The target is DNA polymerase III subunit chi from Pseudomonadota.

Target sequence: MTKIEFYSNVANKPDLLTGLVERALLKLRQVTVFVEDIASAAQTSQWLWQQQASSFLPHVVANHEHATKTPVIIVCKNNTLGKADSVTQDELLINLTTQEPPFFSRFTHLVEMVGDDESDKQNGRLRYKFYRDRGYEIQHIDYAKQAEQTLTALSAE

Starting minibinder: QTLLEKFRNFLRMYKKRAEGSPRSQKIVDEAEKDIEKAAKDAKSEEEFREKLLTFFTEFFQKMRDEKRNQ

All structures and all shifts in binding described here are computed, and none has been checked by experiment.

Step 1, L52A, is expected to enhance affinity and becomes the running best. On binder helix 3, alanine still rests against target F56 as leucine did, while binder Q1 gains a contact with target A53 and binder F60 with target Q30. The smaller side chain may let the helices settle more comfortably.

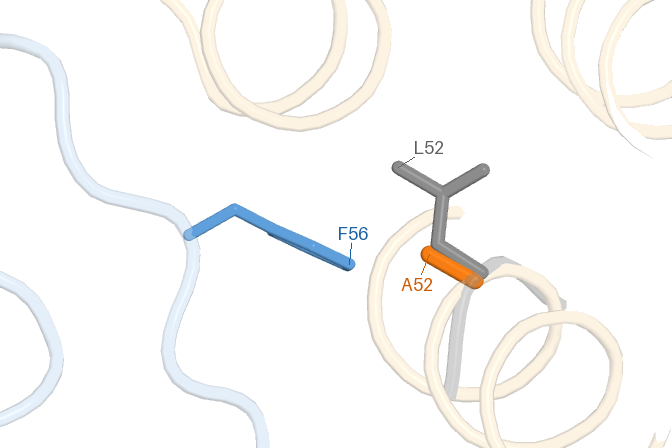
L52A beside target F56, with the old side chain in gray, the new one in orange and target residues in blue. These views use one predicted model apiece and draw its polar contacts as dashes; a bond that most other predictions lack is treated as absent in the text.

Step 2 tries Q1M+K6R, and predicted binding is essentially unchanged, so neither is kept. On helix 1, arginine retains lysine's hydrogen bond to the backbone of target W49 and adds one to that of target A53. Methionine at the binder's N terminus meanwhile loses touch with that alanine.

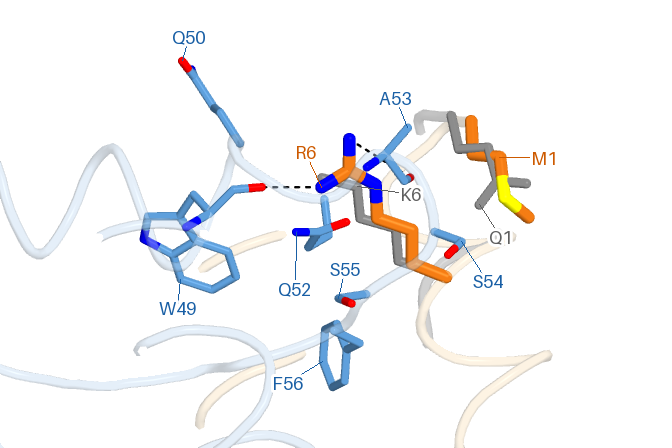
Q1M+K6R with target W49, A53, S54, S55 and F56.

Step 3, K6L+R64H, scores far below the running best. Leucine's side chain cannot hydrogen bond to target W49. On helix 3, histidine loses arginine's bond to the target L28 backbone and replaces the salt bridge to target E91 with a hydrogen bond. Polar links suffer at both sites, so the blame cannot be apportioned.

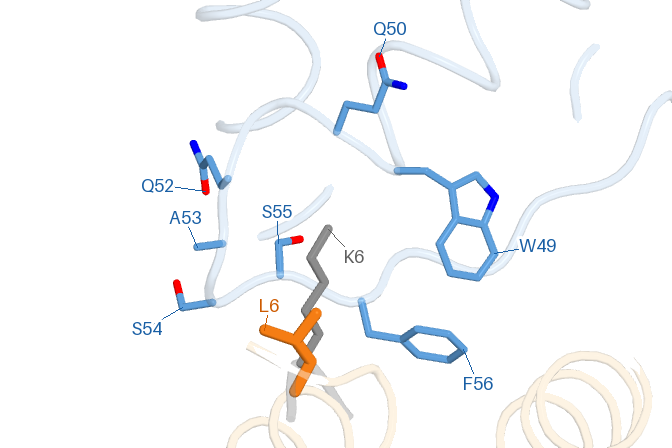
K6L near target W49, A53, S54, S55 and F56.

In step 4, A52W+L53Y is predicted to be deleterious. Tryptophan reaches only target F56, which alanine already touched. Tyrosine gives up leucine's nonpolar contacts with target P58 and V60 and merely grazes target W49. This stretch of helix 3 seems a poor place for so much added bulk.

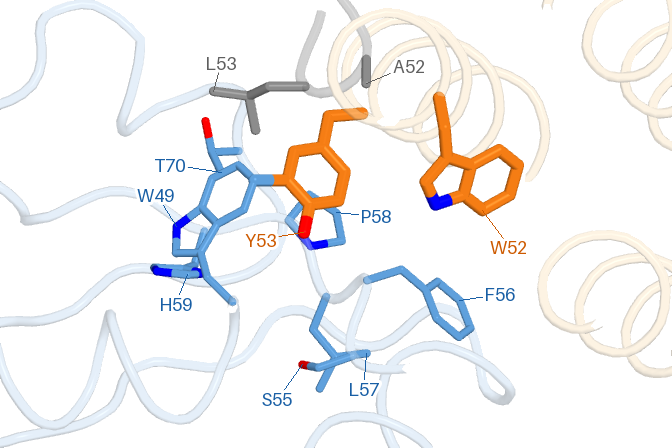
A52W+L53Y among target W49, F56 and P58.

Step 5, R17L+F56S, scores about level with the running best and is not adopted. Leucine on helix 1 loses arginine's hydrogen bond to the target L26 backbone. Serine on helix 3 stays against target F56 and P58 but no longer reaches target L25 and P71. New bonds from binder Y14 and K67 to the backbone of target L25 and K27, respectively, may compensate.

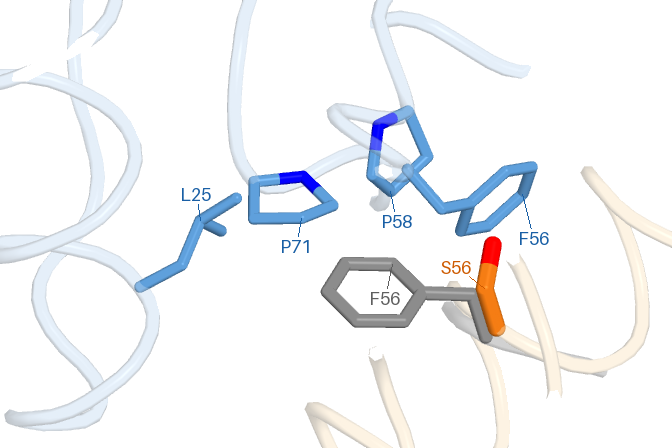
Binder F56S facing target L25, F56, P58 and P71.

With F56I+M63I in step 6, predicted binding is sharply reduced. Binder I63 touches target L28 as methionine did, but binder I56 loses target L25 and P71. The ring's lost reach is a plausible cause, this time without the extra backbone bonds of step 5, although neither substitution is isolated.

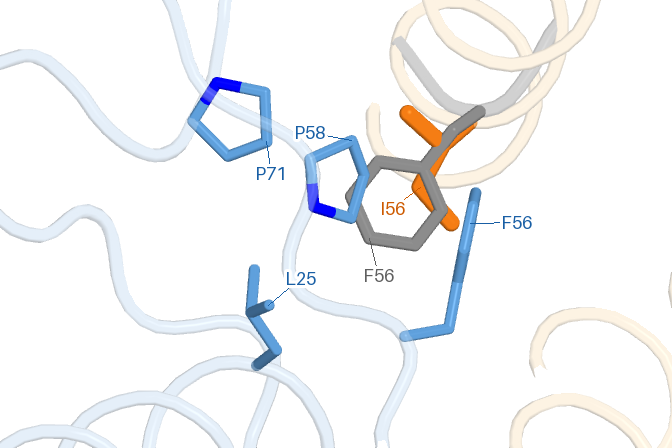
Binder F56I facing target L25, F56, P58 and P71.

Step 7, F7W+T57V, is inferior by the score. Tryptophan on helix 1 meets target F56 just as phenylalanine did, while valine on helix 3 keeps target K69 and trades target P71 for T70. Binder L53 also slips off target P58, which suggests a disturbed fit nearby.

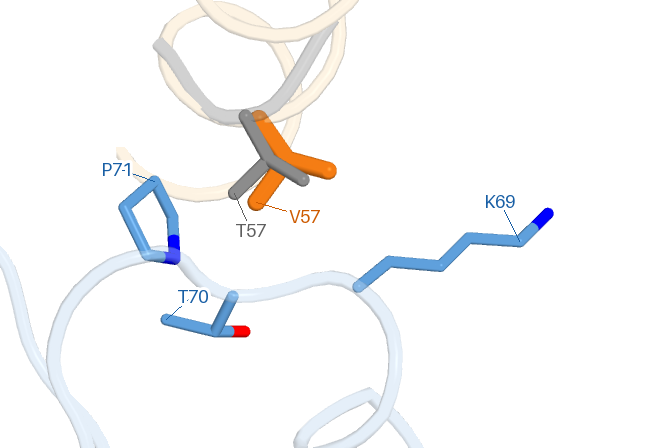
T57V beside target K69, T70 and P71.

Step 8 makes the single substitution F56R, which is expected to reduce affinity greatly. Arginine hydrogen bonds to the backbone of target F56 but abandons target L25 and P71, and binder K6 loses its bond to target W49. Placing a charge on this nonpolar patch probably costs more than the new bond returns.

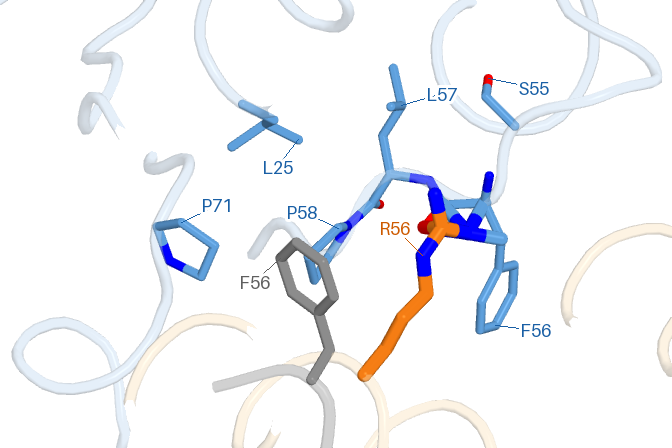
Binder F56R with target L25, F56, P58 and P71.

Step 9, R17K+R64M, scores below the running best. Lysine only brushes target L26, without arginine's backbone bond. Methionine can form neither the salt bridge to target E91 nor the bond to target L28. Either missing guanidinium group, with its long reach and hydrogen bond donors, could account for the drop.

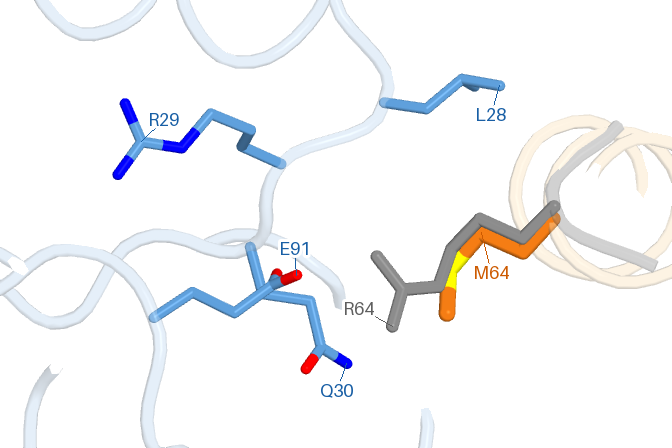
R64M near target L28, R29, Q30 and E91.

In step 10, F7A is predicted to be neutral and is not carried forward. Even alanine contacts target F56 from here, and binder Y14 gains a bond to the target L25 backbone. The ring at binder position 7 appears dispensable.

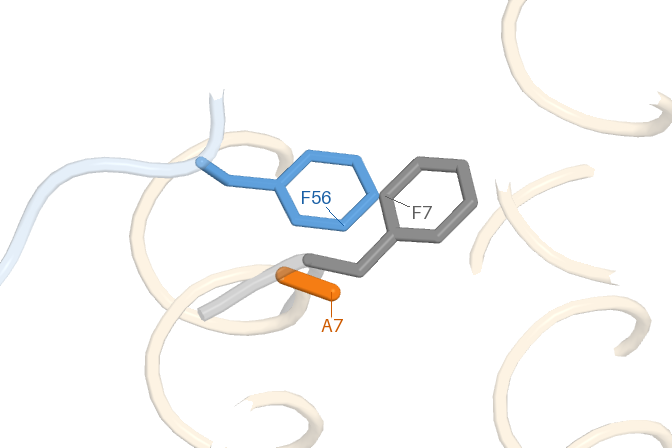
F7A beside target F56.

Step 11 is T57V alone, which leaves predicted binding about the same and the running best in place. Valine, similar in shape to threonine, again exchanges target P71 for T70. This points to F7W, alone or in combination, as the liability in step 7.

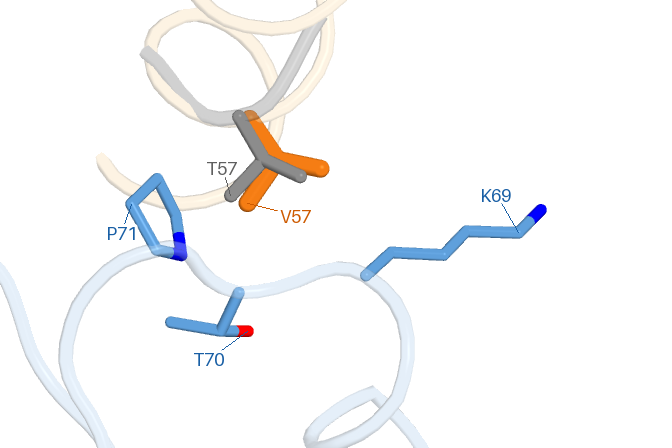
T57V with target K69, T70 and P71.

Step 12, F10A+F56L, is expected to reduce affinity. Binder F10 on helix 1 covered target L25, L26 and F56, whereas alanine only skims target S55 and F56. Binder L56 retains just target P58. Shrinking both rings likely leaves too much of the hydrophobic surface uncovered.

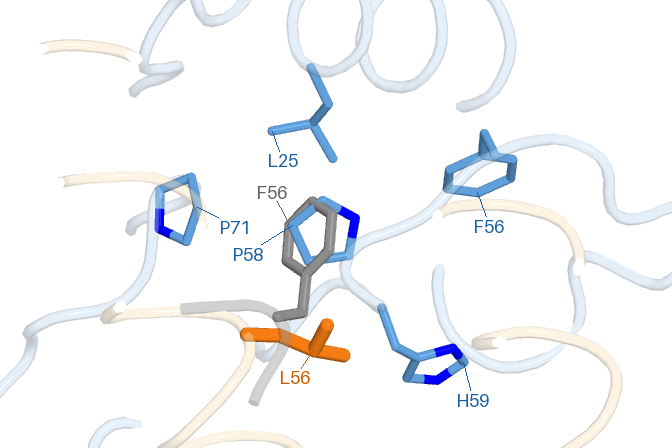
Binder F56L among target L25, F56, P58 and P71.

Step 13, K6R+Y14F, scores above the running best and replaces it. Arginine bonds to the backbone of both target W49 and A53, where lysine bonded only to the former. Phenylalanine on helix 1 keeps tyrosine's contacts with target L26 and L28, and a ring without a hydroxyl may suit those leucines. Since K6R was neutral alongside Q1M, the gain can only be credited to the pair.

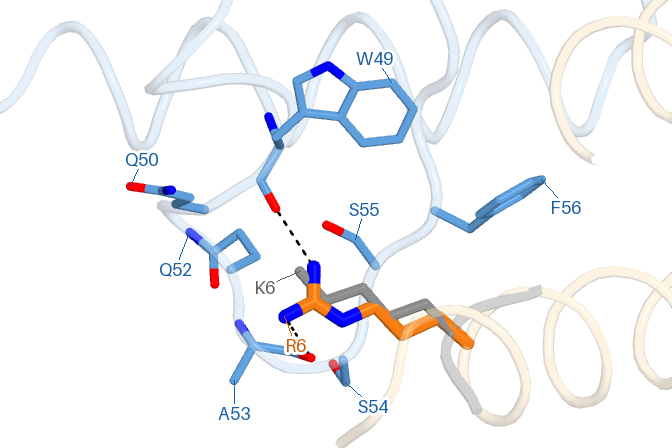
K6R beside target W49, A53, S54, S55 and F56.

Step 14, M13K, is predicted to be neutral and is set aside. Lysine on helix 1 preserves methionine's contact with target L26 and adds a salt bridge to target E22. However, binder R17 loses its bond to the target L26 backbone, perhaps cancelling the benefit.

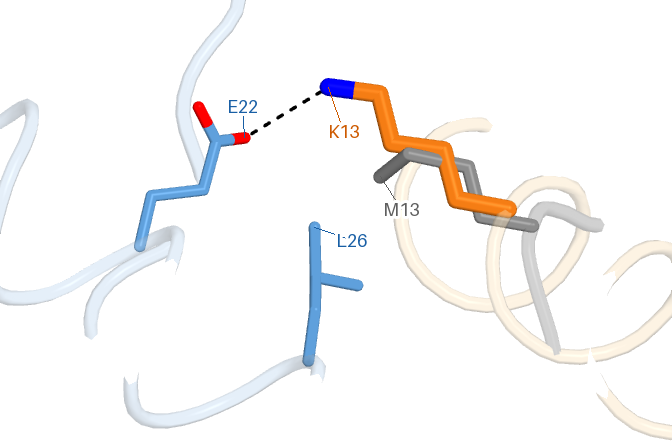
M13K with target E22 and L26.

For F14H+R49I in step 15, the score hardly moves, so the running best stands. Histidine maintains the contacts with target L26 and L28 and adds a bond to the target L25 backbone. Isoleucine on helix 3 loses arginine's contact with target W49 and finds no stable partner. The effects may offset each other, or both may be small.

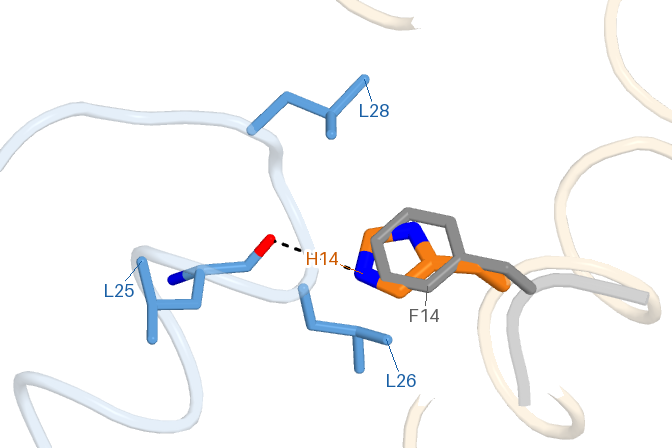
F14H beside target L25, L26 and L28.

Step 16, Q1E+R64H, is inferior by the score. Glutamate touches target S54 as glutamine did. Histidine hydrogen bonds to target E91 but gives up the salt bridge, the bond to target L28 and the contact with target Q30. Every pair that replaces binder R64 has scored lower, which implicates that residue without isolating it.

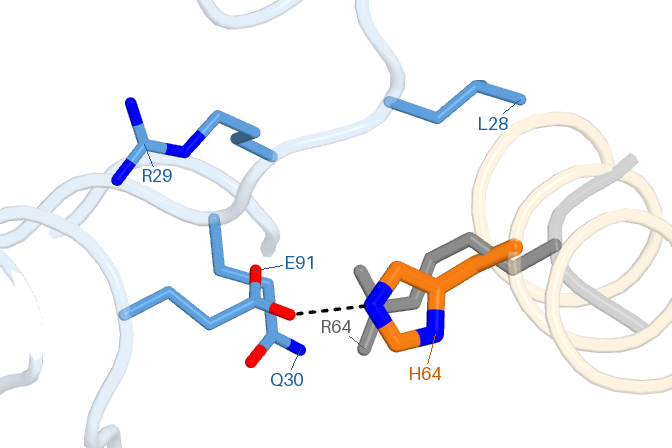
R64H near target L28, R29, Q30 and E91.

In step 17, R6L is predicted to be deleterious. Leucine still lies against target S54, S55 and F56, but the backbone bonds to target W49 and A53 disappear. As a lone substitution, it is good evidence that this part of the target favors a hydrogen bond donor over nonpolar contact alone.

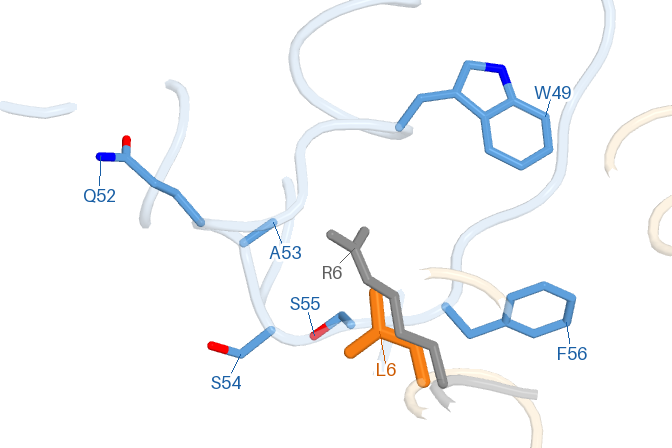
R6L with target W49, A53, S54, S55 and F56.

Step 18 brings F10L+M13K, and predicted binding is improved, making this the running best. Leucine keeps target L26 and F56 but releases target L25, which binder F14 picks up. Lysine again pairs with target E22. Because M13K alone was neutral on the same background, F10L appears necessary for the gain, possibly through easier packing, though it may need the lysine too.

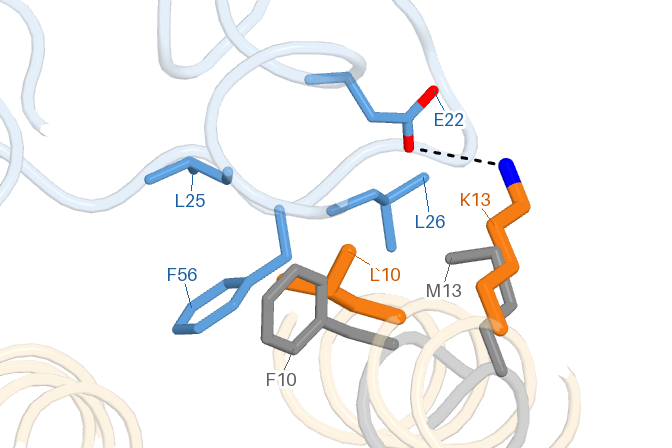
F10L+M13K with target E22, L25, L26 and F56.

Step 19 repeats T57V on the new running best, scores about the same and is not kept. Valine once more swaps target P71 for T70, while one backbone bond from binder R6 moves from target A53 to S55. The threonine hydroxyl seems to matter little.

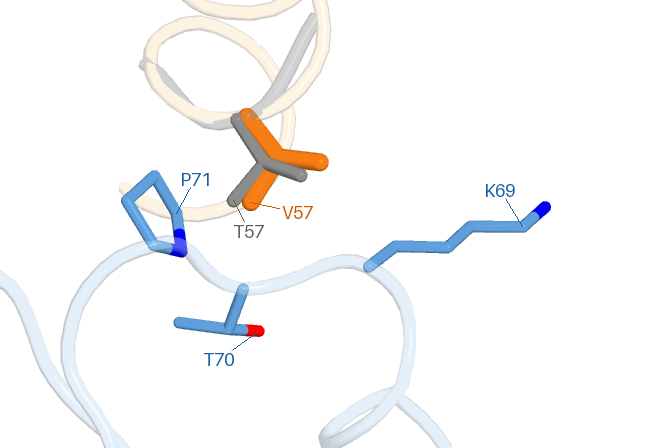
T57V next to target K69, T70 and P71.

The best design overall is the one from step 18, carrying K6R+F10L+M13K+Y14F+L52A. It scores far above the starting design, and its interface is modelled with confidence.

Final minibinder: QTLLERFRNLLRKFKKRAEGSPRSQKIVDEAEKDIEKAAKDAKSEEEFREKALTFFTEFFQKMRDEKRNQ

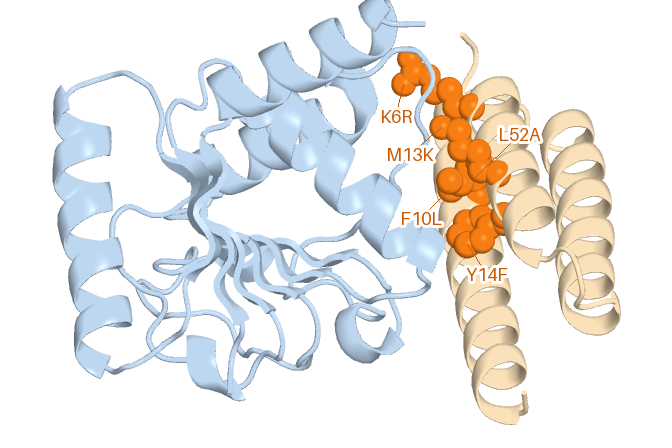
The whole final complex, with the target in pale blue, the binder in pale orange and the side chains that differ from the start as orange spheres.

Against this target, the predictions favor a nonpolar center flanked by long hydrogen bond donors. Binder L10, F14, L53, F56 and F60 cover the surface formed by target L25, L26, L28, F56, P58, V60 and P71. Arginine at binder position 6 engages the backbone of target W49 and A53, and arginine at position 64 engages target E91 and the target L28 backbone. Alanine is favored over leucine at binder position 52, and leucine over phenylalanine at position 10, at least alongside binder K13, which pairs with target E22. Binder position 7 tolerates alanine, and position 57 accepts threonine or valine.

The predictions argue against leucine at binder position 6, replacing binder R64, and adding bulk at position 7 or at 52 and 53 together. Phenylalanine is the safest choice at binder position 56: arginine is strongly disfavored, and pairs containing isoleucine or leucine score lower, although serine is tolerated alongside R17L. An added hydrogen bond or salt bridge does not reliably raise predicted affinity, so weigh each against the contacts lost with it.